Q: The target is Pathogenicity locus: MPTTGALRFTAPEREVLLATRGVGPKVVERLEQMGLHTLAALADADARDLLEQGARLSGSSCWKNSPQARAAIQAAIASALAHVDGTR

The starting minibinder is: SEEERRALMAELMRAYWELRRLRRRRARGEGVPLAELKEEARRLREMVREYRRVVPGYEELYREIEEEAERVLAA

Modelled complex:
Amino acid sequence: MPTTGALRFTAPEREVLLATRGVGPKVVERLEQMGLHTLAALADADARDLLEQGARLSGSSCWKNSPQARAAIQAAIASALAHVDGTR
Amino acid sequence: SEEERRALMAELMRAYWELRRLRRRRARGEGVPLAELKEEARRLREMVREYRRVVPGYEELYREIEEEAERVLAA
Repeated sequence: MPTTGALRFTAPEREVLLATRGVGPKVVERLEQMGLHTLAALADADARDLLEQGARLSGSSCWKNSPQARAAIQAAIASALAHVDGTR
Repeated sequence: SEEERRALMAELMRAYWELRRLRRRRARGEGVPLAELKEEARRLREMVREYRRVVPGYEELYREIEEEAERVLAA
């Protein structure tokens, strides 16, 4: 358990994301910094909206326009959705 | 501090995503009461106004979030 104040995926949730092709630790950290720190929240996120607000939070549109970042975000959302559906 | 700033912004964004989630669920016909959606929008609007004073430098983000909350409140 972290000593807290930070919004973080649980260890099982992090494992789901890291097992996703194209999703590494930097993507996971970025999602946490954006307040999307549970698979349930991520599963219901819109990829375009996520990329747009991420760009505004970072002050750069480069990430928003990156095909690699877009693909990683789409894959993360898909994995989160599959996990949430599978654990019900 | 930079750590505190990041934590505040993550909390603001969490609240934004919750409003967006409720809006999408309501649009899908999932029975989200308009009053509940508006209450969440008011909470988000208050957060953005407070955070704008404390954490400068995200004006475009704050504008977008406040506009989203206002669209809900105008419905």

A: All structures and binding effects discussed here are computed predictions rather than measurements.

Q: Round 1 makes Y16N/E60Q in the binder. Y16 hydrogen-bonds to target D49 and Q53, and E60 forms a salt bridge with target R56. What happens?

A: Predicted binding is weaker. Q60 hydrogen-bonds to R56, but N16 only grazes Q53. Losing either the ring's packing or the charge pair could be responsible.

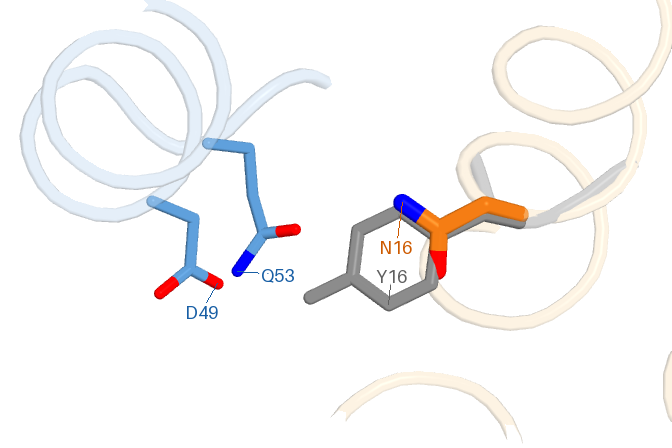
Y16N beside target D49 and Q53, with the old side chain gray, the new one orange and target residues blue. The close-ups each come from a single predicted structure, whose polar contacts are dashed; the discussion ignores those that don't recur across predictions.

Q: Round 2 tries E11W, where the binder's first helix rests against target L7. How does it fare?

A: It is predicted to be harmful. W11 reaches target P2 as well as L7, but binder Y16 loses target D49, suggesting that the bulky ring disturbs the fit elsewhere.

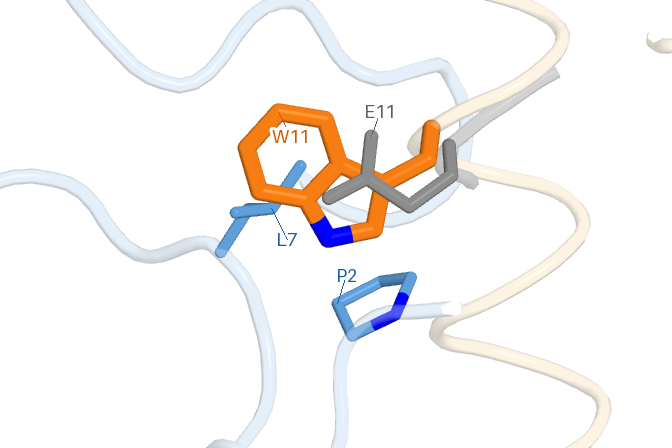
E11W with target P2 and L7.

Q: In round 3, M13H replaces a first-helix methionine lying against target M34 and Q53. What follows?

A: Predicted binding is stronger, and this becomes the baseline. H13 keeps both contacts and adds a hydrogen bond to Q53. Histidine probably suits this partly polar spot by both packing and bonding. Nearby, binder R24 gains a salt bridge to target D49, while Y16 lets go of that aspartate.

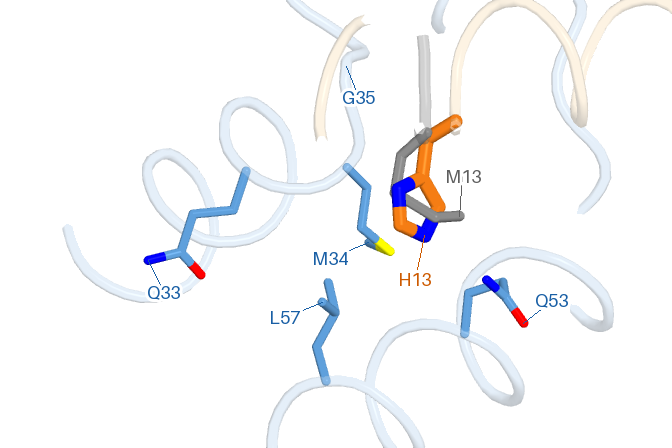
M13H with target M34, Q53 and L57.

Q: Round 4 is Y16N/R20H. Binder Y16 now leans on target Q53, and R20, a turn along, pairs with target D49. And the result?

A: Predicted binding is much weaker, and the binder cannot be placed reliably. Removing a ring and a positive charge together may leave this stretch unanchored.

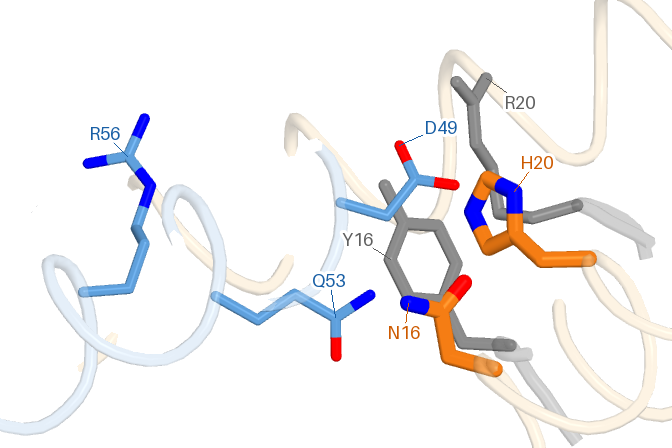
Y16N/R20H near target D49, Q53 and R56.

Q: What about round 5, Y16N/L61Q? It changes that tyrosine and a third-helix leucine touching target R56 and L57.

A: The pair is predicted to be very harmful, again with no dependable bound structure. Polar glutamine may suit the L57 surface poorly, but its effect is not isolated.

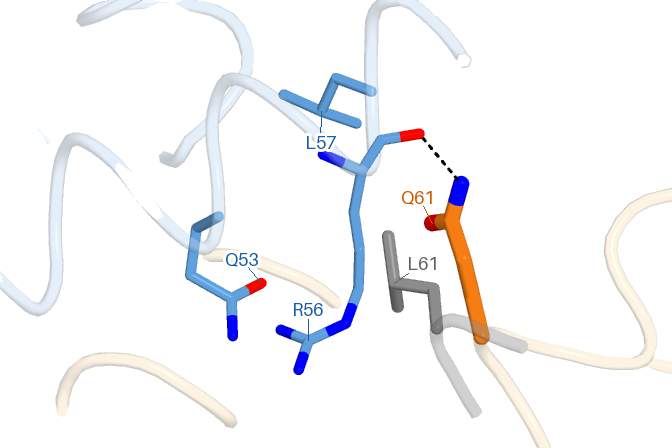
L61Q near target Q53, R56 and L57.

Q: Round 6 puts A75R at the binder's tip, which has no steady hold on the target. Does it matter?

A: Predicted binding is essentially unchanged, and the baseline stays. R75 finds no lasting partner either, which probably explains it.

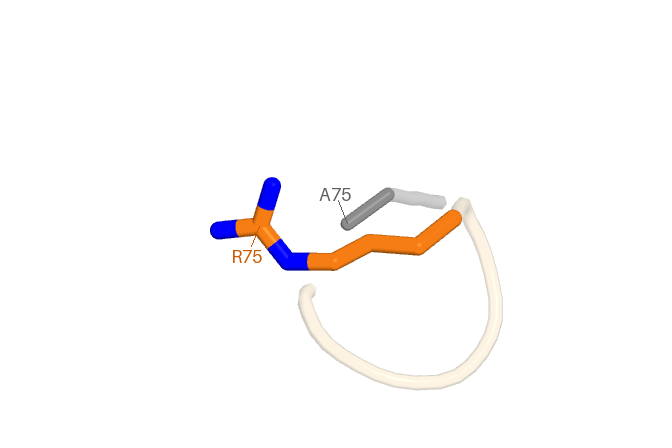
A75R, with no target residue close enough to draw.

Q: Round 7 combines A7R/Y16L in the first helix. A7 has no regular target contact, and Y16 meets target Q53. What comes of it?

A: Predicted binding is far weaker. R7 only brushes target G5 and L7, L16 hardly reaches Q53, and binder L61 loses target L57. Leucine may be too short to replace tyrosine, though R7 could contribute.

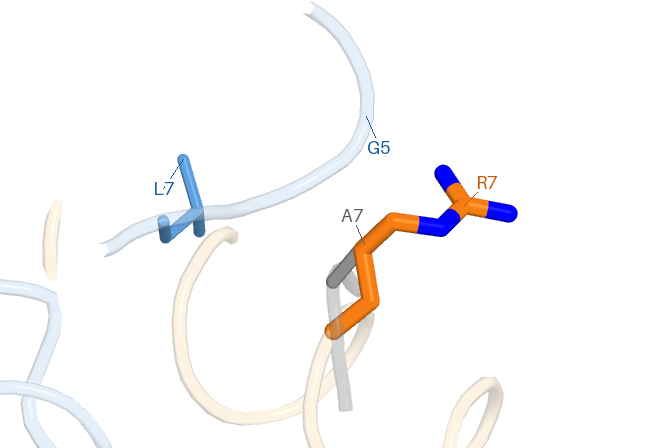
A7R beside target G5 and L7.

Q: Round 8 is R21A, at a first-helix arginine salt-bridged to target D44. What is the effect?

A: It is predicted to be very harmful. A21 still touches D44 but cannot pair with its charge, and binder R24 loses its bridge to target D49. Reduced attraction to this acidic patch may contribute, at least in this sequence.

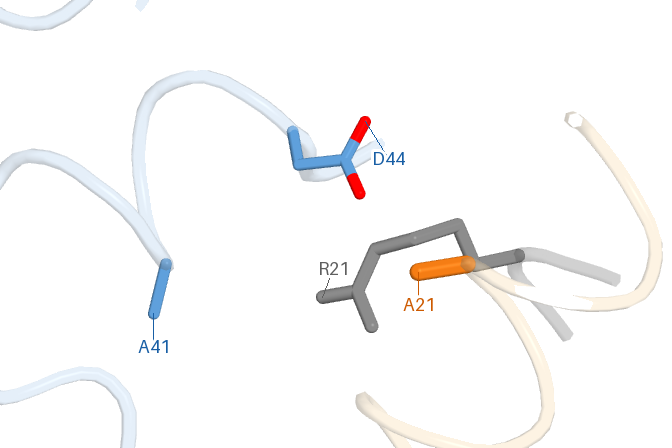
R21A with target A41 and D44.

Q: Round 9 tries R21A/E64S, also changing a third-helix glutamate salt-bridged to target R56. How does that compare?

A: Predicted binding is stronger than the baseline's, so both replacements join M13H. S64 lies against R56 and hydrogen-bonds to target Q53, while A21 scarcely meets D44. Binder Y16 regains its bond to target D49, as it also does with R21A alone. Only E64S separates this from round 8, so it makes the difference alongside A21, perhaps because small serine fits better beside Q53. The D44 bridge appears dispensable here.

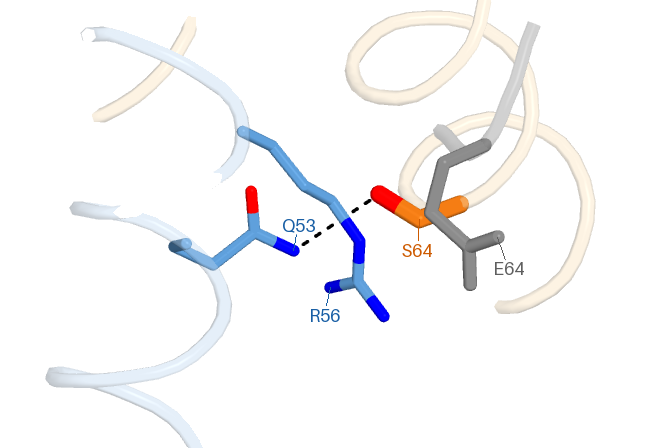
E64S with target Q53 and R56.

Q: Round 10 brings Y16F/V48A. Y16 bonds to target D49 and touches Q53, while second-helix V48 has no steady target partner. What happens?

A: Predicted binding is much weaker. F16 keeps Q53 but loses D49, and A48 stays out of contact. The missing hydroxyl is a plausible cause, although V48A might affect the binder's own fold.

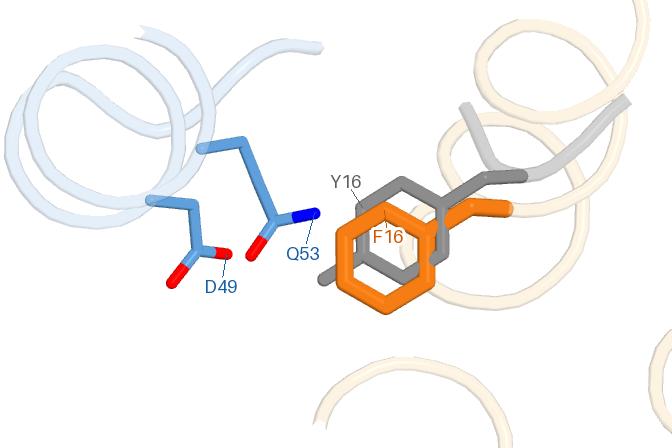
Y16F with target D49 and Q53.

Q: And E4R/E11F in round 11? In the first helix, E4 makes no lasting target contact and E11 just skims target L7.

A: Together they are predicted to be harmful. F11 settles against target P2, and R4 remains unengaged. These contacts do not explain the loss.

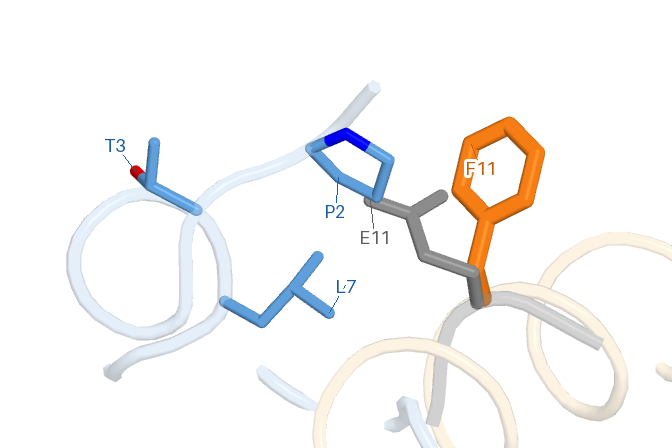
E11F with target P2, T3 and L7.

Q: Round 12, L61V, shortens the side chain resting on target R56 and L57. How does it do?

A: It is predicted to be harmless, but is not carried forward. V61 keeps both contacts, so a smaller hydrophobic group seems sufficient.

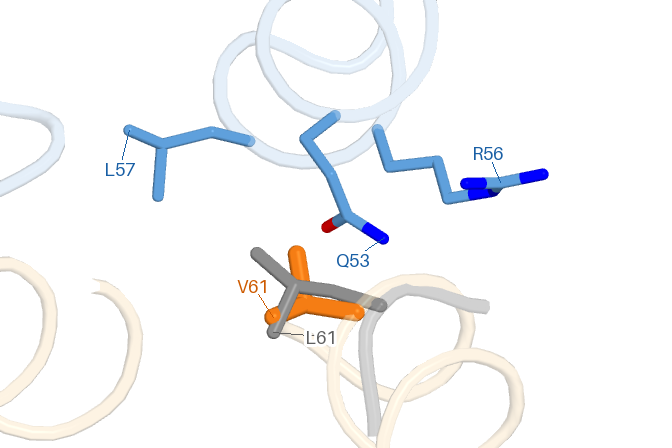
L61V with target Q53, R56 and L57.

Q: Round 13 is A7T/W17L. A7 now touches target T4. First-helix W17 hydrogen-bonds to the target's M34 backbone and covers its L36, D49, L50 and Q53. What results?

A: Predicted binding is far weaker. L17 retains only L36 and L50, T7 lightly brushes target G5, A6 and L7, and binder H13 and Y16 lose their bonds to Q53 and D49. Leucine probably underfills the site, though A7T may share responsibility.

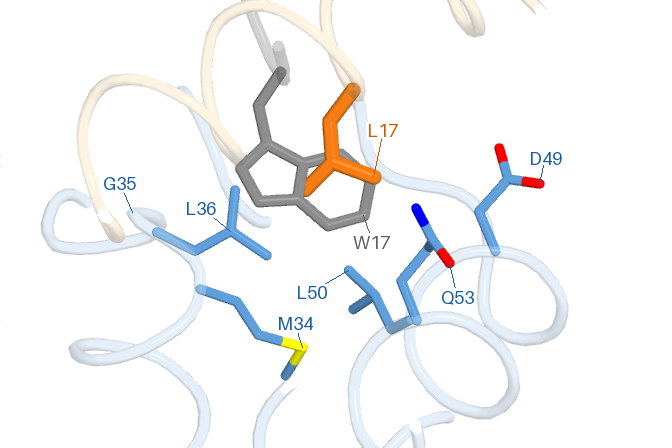
W17L among target M34, L36, D49, L50 and Q53.

Q: Round 14 takes E11F alone, at the glutamate skimming target L7. What does it show?

A: It is predicted to be very harmful, although F11 packs against L7. The contacts offer no explanation. Comparison with round 11 suggests that E4R softens the damage.

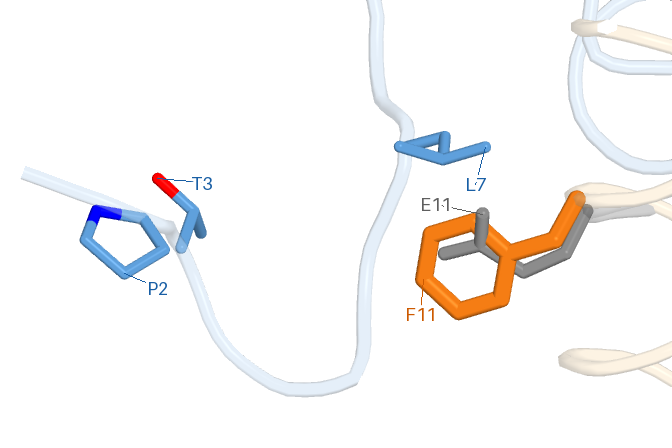
E11F beside target P2, T3 and L7.

Q: Round 15 makes W17R/L61Y, changing the tryptophan over target L36 and L50 and the leucine against target R56 and L57. What then?

A: Predicted binding is much weaker, with no trustworthy arrangement of the complex. A charge on hydrophobic surface or crowding by tyrosine could each be the cause.

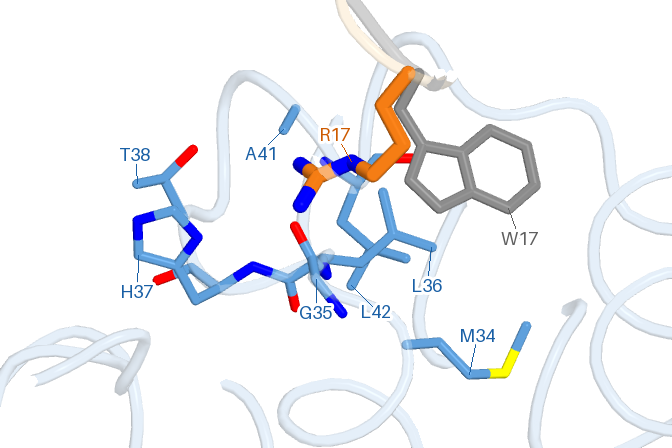
W17R laid onto the earlier design's pose, near target M34, G35 and L36.

Q: Round 16 tries W17F, at the same tryptophan bonded to the target's M34 backbone. How does phenylalanine fare?

A: Predicted binding is weaker. F17 covers much the same surface but cannot donate the backbone hydrogen bond, and binder Y16 loses target D49. Tryptophan's ring NH and greater size probably both matter.

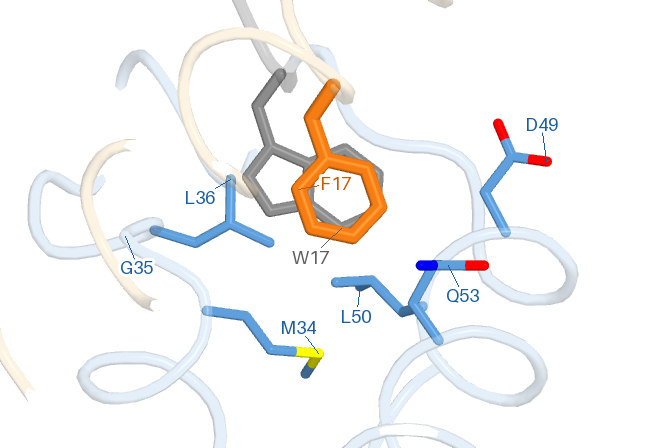
W17F among target M34, L36, D49, L50 and Q53.

Q: Which design is best overall?

A: The round 9 design, M13H/R21A/E64S, has a confidently modelled interface and much stronger predicted binding than the start: SEEERRALMAELHRAYWELRALRRRRARGEGVPLAELKEEARRLREMVREYRRVVPGYEELYRSIEEEAERVLAA

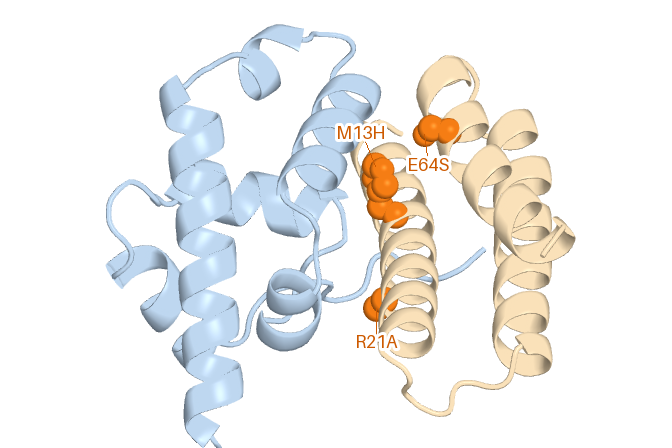
The final complex, with the target pale blue, the binder pale orange and the M13H/R21A/E64S side chains as orange spheres.

Q: What does this target want from a binder?

A: The predictions favor tryptophan at binder position 17, covering target L36 and L50 while bonding to the M34 backbone. Around target Q53, they favor hydrogen-bonding partners: histidine at 13 and, alongside A21, serine at 64. Binder Y16 and R20 offer a hydroxyl and a positive charge to target D49, although neither is replaced alone. Target L57 takes hydrophobic packing from binder M9, Y58 and either leucine or valine at 61.

The predictions argue against large aromatics at binder position 11, replacing Y16 or W17, and making R21A without E64S.